Substitutions in a minibinder against ribosomal protein L10

An arginine on one helix of the target stood out at this site, because the starting binder met it with a backbone hydrogen bond, a nonpolar side chain and a salt bridge all at once. The target was 50S ribosomal protein L10 from Bacilli, possibly just one domain of it, and the binder was a helical design of 63 residues. Every structure and every effect on binding below was a judgment from computer modelling, and none was measured.

Target sequence: MSKAIERKQELVNQIAEEIKASSSVLIADYRGLNVAEVTELRNNMRNEGLTFKVYKNSLVRRAMEQAGIEGLDEVLTGPNAFAFSADDAVAPARVLNDFAKTTRKLRTKSWCYRRKSSRSS

Starting binder sequence: PVDWLYDFMKALQQAPDPRTERRLIRLAARLQRAMEAGDRREAERAFRELRAFIREIEEAHDQ

That arginine was the target's R42. It shared a helix with V35, V38, T39 and R46, next to strand residues F52 and K53 and loop residues including Y30, N34, V54, Y55 and K56. The binder's first helix presented W4, L5, Y6, F8, M9, L12 and Q13 to this surface, and its second helix added E21, I25, A28 and Q32. Each variant was made from the running best and compared with it.

1. R33N was predicted to be neutral. This position on the binder's second helix had no lasting contact with the target as either arginine or asparagine, which probably explains why the charge could go without consequence. Binder L5 lost its contact with target V38 in the model, at no evident cost. The starting design remained the running best.

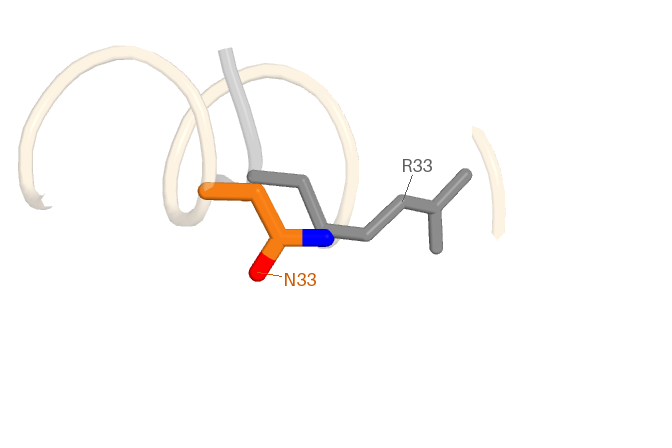
R33N, with no target residue near enough to draw; in the close-ups, old side chains are gray, new ones orange and target residues blue. Throughout, dashed lines are the polar contacts of just the one model drawn; some don't hold up in repeat predictions, and the text doesn't count them.

2. With L12Y, predicted binding was greatly reduced. Binder L12, on the first helix, had rested against target R42 while its backbone made a hydrogen bond to the same residue. The tyrosine variant could not be placed on the target with confidence. A tyrosine has the same backbone atoms to offer, so the likelier trouble was a large, rigid ring where a leucine had fitted. The substitution was dropped.

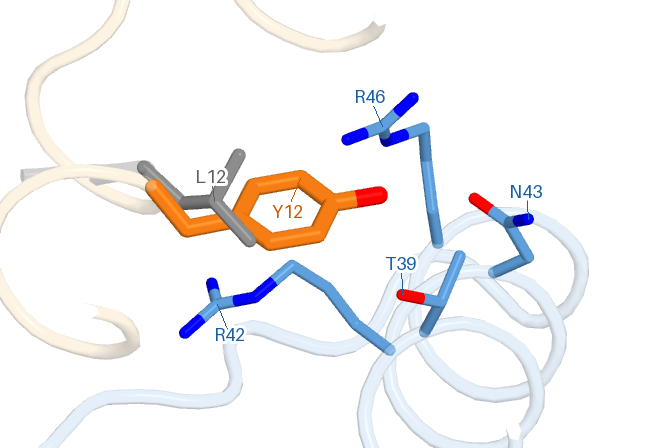
L12Y with target T39, R42, N43 and R46.

3. F8T, L12D and E21D together came out far behind in the prediction. Binder F8 had covered target V35 and T39, L12 had lain against R42, and E21 had formed salt bridges with R42 and R46. No reliable bound arrangement emerged. Threonine and aspartate offer much less nonpolar surface than the residues they replaced, and aspartate has a shorter reach than glutamate. Any of these could have mattered, and none was kept.

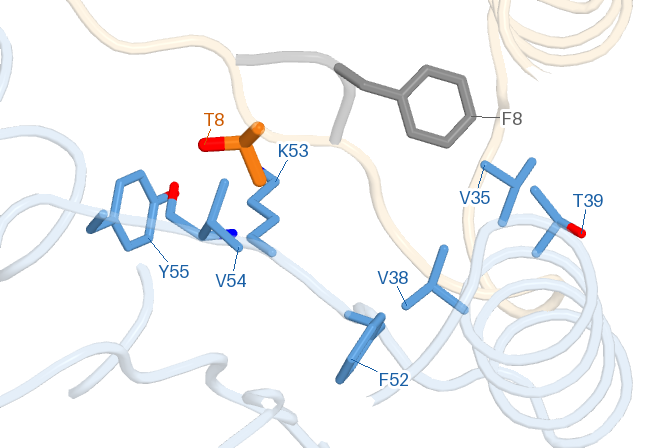
F8T, with the variant laid onto the earlier design's pose, near target V35, V38, T39 and V54.

4. D62N was computed to be favorable. The residue sat at the end of the binder's third helix and made no consistent target contact before or after. Elsewhere, binder D3 lost its hydrogen bond to target Y30, and binder Y6 lost contact with that same ring. The substitution removed a negative charge, but the contacts did not explain the gain. This variant became the running best.

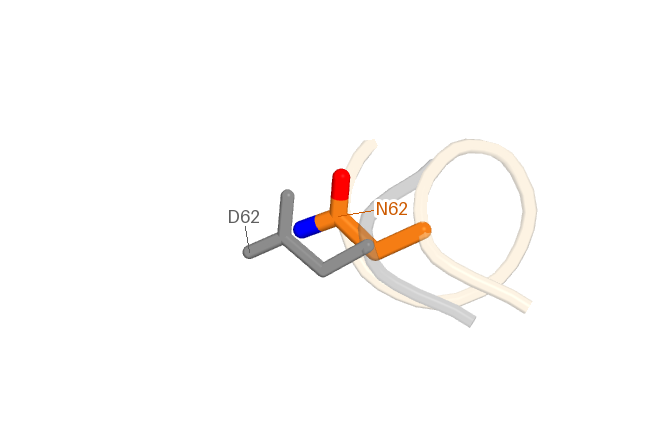
D62N, with no target residue close enough to appear.

5. E36R was predicted to be strongly deleterious. Binder E36, on the second helix, had not been in regular contact with the target, yet the charge reversal left the model unsure where the binder belonged. Added positive charge may have been unwelcome near a site rich in arginine and lysine, or the binder's own fold may have suffered. No lost contact at this position accounted for it, and E36 stayed.

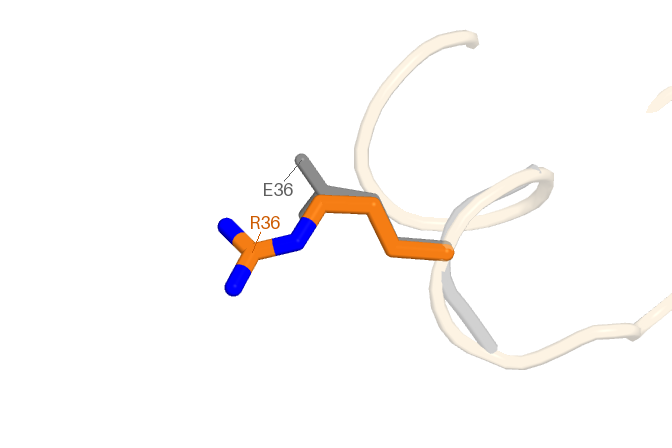
E36R, with the variant superimposed on the earlier design's pose and no target residue within drawing range.

6. The pair Q13K and A28G was computed to be highly unfavorable. Binder Q13 had lain along target K53 and hydrogen bonded to the backbone of V54, while binder A28 had touched target V35. The variant had no trustworthy pose. Lysine would have put a positive charge near target K53 and R42, and glycine both removes a methyl group and tends to loosen a helix. The two effects could not be separated, and both substitutions were discarded.

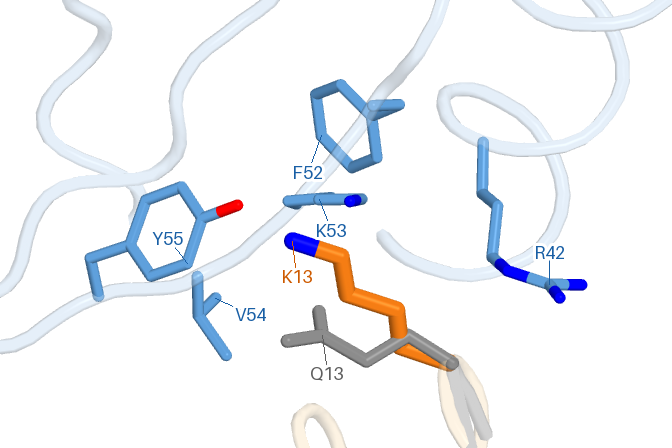
Q13K, with the variant overlaid on the earlier design's pose, beside target R42, F52, K53 and V54.

7. Y6D fell far behind in the prediction. In the running best, the ring of binder Y6 had sat against target V54 and Y55, with a hydrogen bond to the backbone of K56. With aspartate there, the model found no convincing complex. A short, charged side chain was presumably a poor cover for this partly nonpolar loop surface, even with a lysine nearby. Y6 was retained.

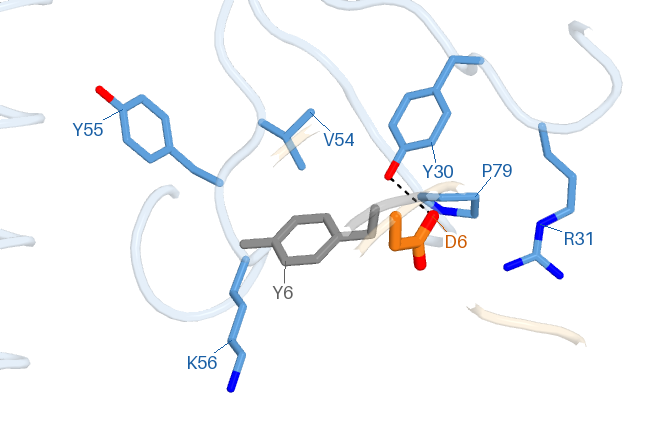
Y6D among target Y30, V54, Y55 and K56.

8. Predicted binding was reduced by Q13S. Serine only grazed target R42 and K53, whereas glutamine had made fuller contact with K53 and a hydrogen bond to the V54 backbone. Binder Y6 regained its contact with target Y30, but that did not compensate. The small side chain seemed to give up the glutamine's interactions here without supplying a replacement, and the running best was unchanged.

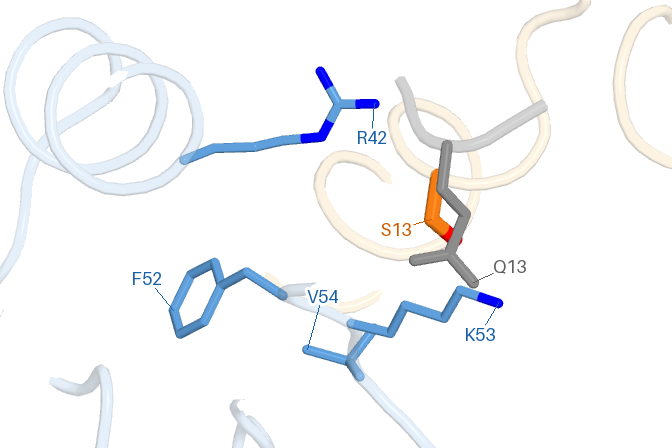
Q13S with target R42, F52, K53 and V54.

9. K10E with A43T came out ahead in the prediction. Binder position 10, on the first helix, only brushed target V54 as either residue, and position 43 on the third helix stayed out of the interface. Binder Y6 recovered its contact with target Y30. Exchanging lysine for glutamate may have suited the positively charged site, though no new salt bridge appeared and neither substitution was tested alone. Both were carried into the new running best.

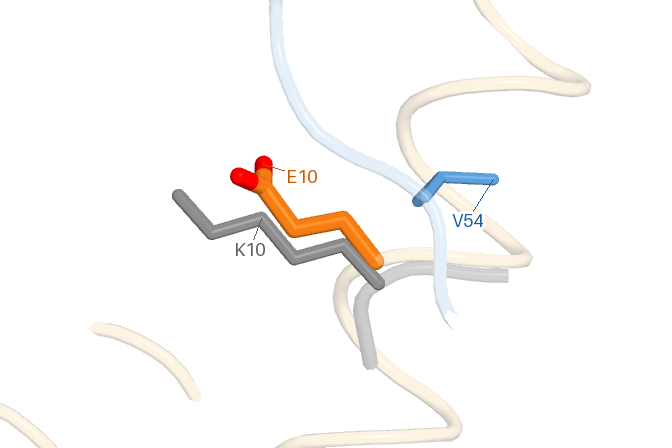
K10E next to target V54.

10. Q32V was predicted to be very deleterious. Binder Q32, on the second helix, had leaned on target N34 and V35 and hydrogen bonded to the V35 backbone. The valine variant could not be docked with any certainty. V35 lies at the start of a target helix, where backbone NH groups often need an outside partner, and a glutamine amide can supply one. Valine cannot, and it is also shorter and less suited to a helix. Q32 was kept.

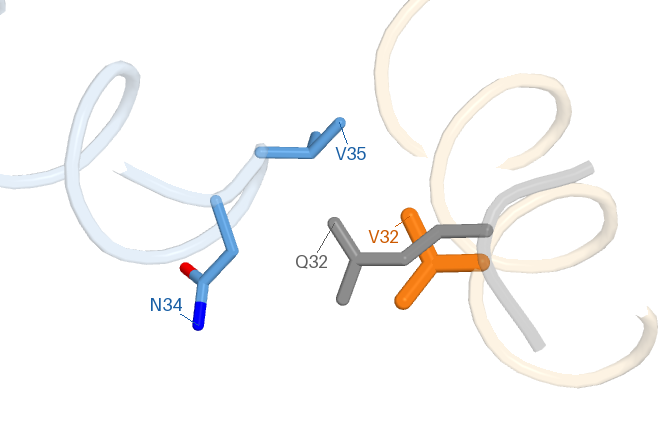
Q32V facing target N34 and V35.

11. Combining Y6V, M9V and Q32I greatly reduced predicted binding. Binder Y6 had spanned target Y30, V54, Y55 and K56, M9 had reached in among Y30, V38, F52 and V54, and Q32 had bonded to the V35 backbone. The model gave no dependable pose. All the replacements were beta-branched, the valines were much shorter than the originals, and isoleucine shared the drawbacks of valine at position 32. Blame could not be assigned to one, and all were rejected.

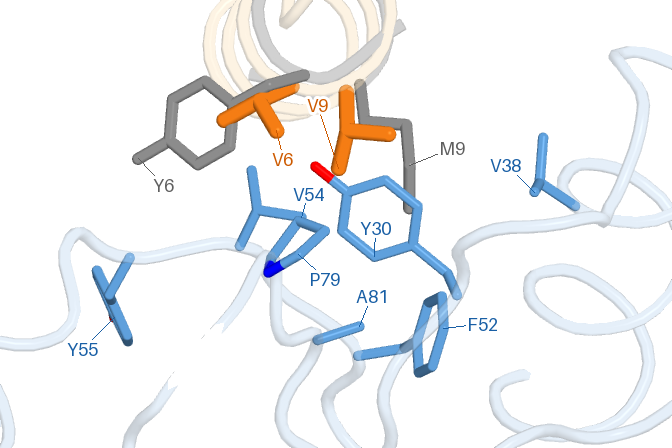
M9V and Y6V, with the variant placed on the earlier design's pose, near target Y30, V38, F52, V54 and Y55.

12. V2G, Y6F and Q13D were together predicted to be beneficial. Binder position 2 stayed clear of the target. F6 kept the ring contacts with target Y30, V54, Y55 and K56 while losing the hydrogen bond to the K56 backbone, which suggested that the hydroxyl was dispensable. D13 gave up the glutamine's contacts with target K53 and V54 and formed a salt bridge with R42 instead, something serine could not offer. That bridge was a plausible source of the gain, but it was not isolated. All three substitutions entered the running best.

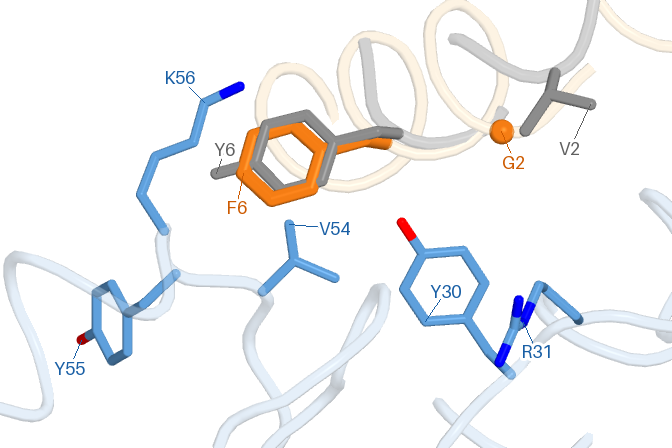
Y6F and V2G, with target Y30, R31, V54, Y55 and K56.

13. L5W plus N62D was computed to be strongly unfavorable. Binder L5 had nestled against target Y30 and V38, whereas tryptophan left Y30 and spread over L33, N34, V35 and V38. D62 formed a salt bridge with target R7, which asparagine had hardly reached. The broader contacts did not make a better design, perhaps because the bulky indole disturbed the fit of the first helix. N62D also undid an earlier predicted gain, so tryptophan could not be blamed alone. Neither was adopted.

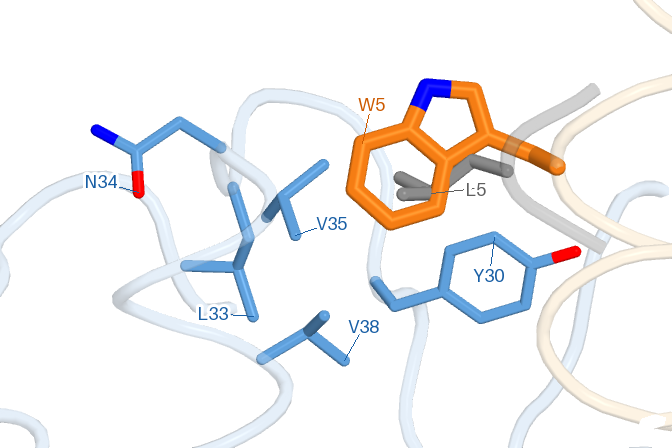
L5W against target Y30, L33, N34, V35 and V38.

14. F6M came out behind in the prediction. Methionine held on to target V54 and K56 but lost Y30 and Y55, both of which the phenylalanine had touched. Being nonpolar was apparently not enough at binder position 6, where a broad, flat ring seemed better able to engage the target's tyrosines. F6 remained.

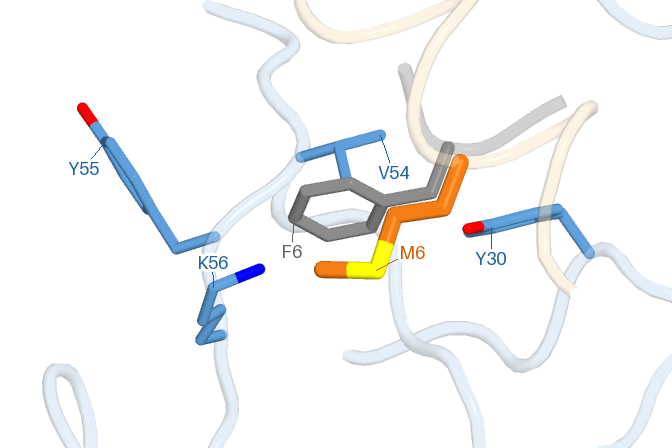
F6M with target Y30, V54, Y55 and K56.

15. N62Y left predicted binding essentially unchanged. The tyrosine settled against target R7, where asparagine had made only glancing contact. Aromatic rings often pair well with arginine, but this peripheral contact near the binder's end seemed to add little. The running best kept N62.

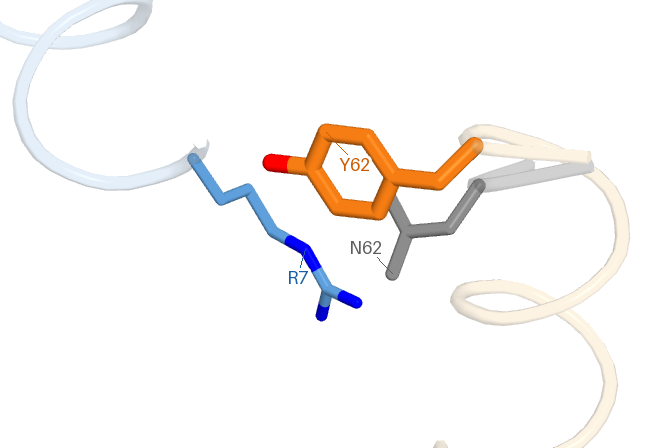
N62Y beside target R7.

16. L12E, E21D and I25L were jointly predicted to be severely deleterious. Binder L12 and E21 had both engaged target R42, and I25 had rested on T39. No credible pose was found. As in variant 3, an acid at position 12 came with a shortened acid at 21, so simply surrounding R42 with carboxylates did not appear to be enough. Leucine also changed the shape presented to T39. The individual costs were unresolved, and the set was dropped.

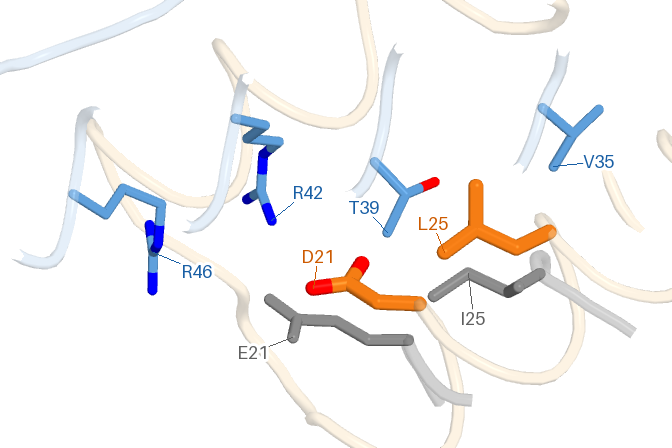
E21D and I25L, with the variant laid over the earlier design's pose, near target V35, T39, R42 and R46.

17. For L5F, F6H and D13S, predicted binding was reduced. Binder F5 kept target Y30 and V38 and added L33, N34 and V35. H6 traded the phenylalanine's broad contacts for a hydrogen bond to Y30. S13 lost the salt bridge with R42, although this time it touched K53 and bonded to the V54 backbone. Binder F8 also gained contact with target V38, and binder E10 formed a salt bridge with target K56. The losses at positions 6 and 13 may have outweighed these additions, and the variant was not kept.

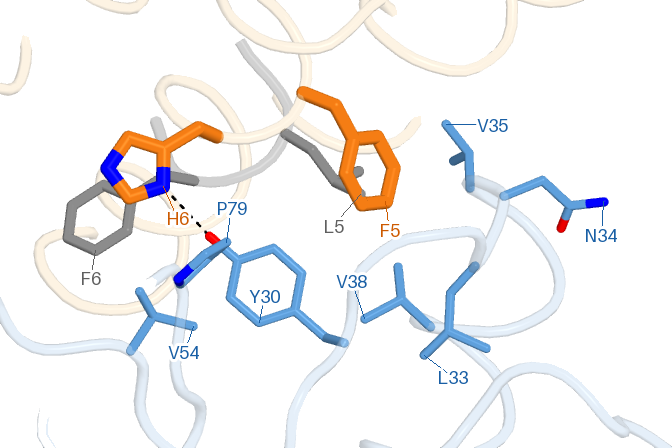
L5F and F6H with target Y30, L33, N34, V35, V38 and V54.

The best design overall was variant 12, carrying V2G, Y6F, K10E, Q13D, A43T and D62N. It came out far ahead of the start in the prediction, with a confidently modelled interface.

Final binder sequence: PGDWLFDFMEALDQAPDPRTERRLIRLAARLQRAMEAGDRRETERAFRELRAFIREIEEAHNQ

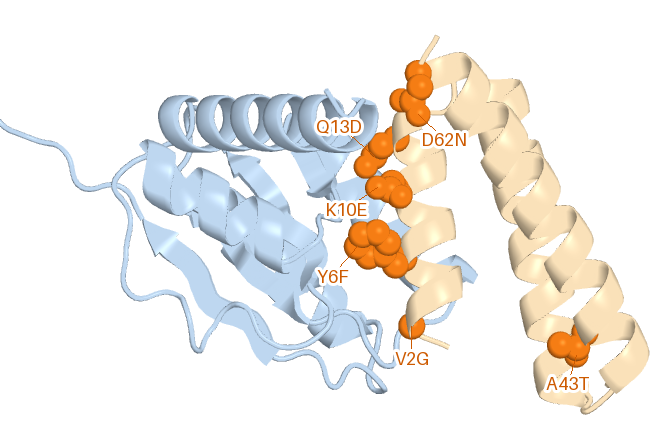
The final complex, with the target pale blue, the binder pale orange and side chains that differ from the start as orange spheres.

For this target, the predictions favored a nonpolar face on the binder's first helix, with polar anchors around it. Position 6 did best with phenylalanine or tyrosine against target Y30, V54, Y55 and K56. L5 and M9 covered target Y30 and V38, while W4, F8 and A28 gathered around V35 and I25 met T39, although none of these was changed alone. Target R42 was best served by leucine at 12 with aspartate at 13 and glutamate at 21, and the V35 backbone by glutamine at 32.

The predictions argued against tyrosine at 12, aspartate or methionine at 6, serine at 13, valine at 32 and arginine at 36. Larger rings at 5, acids at 12 and lysine at 13 were disfavored only in combinations, so those warnings were less certain. Each accepted variant's salt bridges and packing mattered as a set, and extra contacts alone, including those to target R7, were no guarantee of better predicted binding.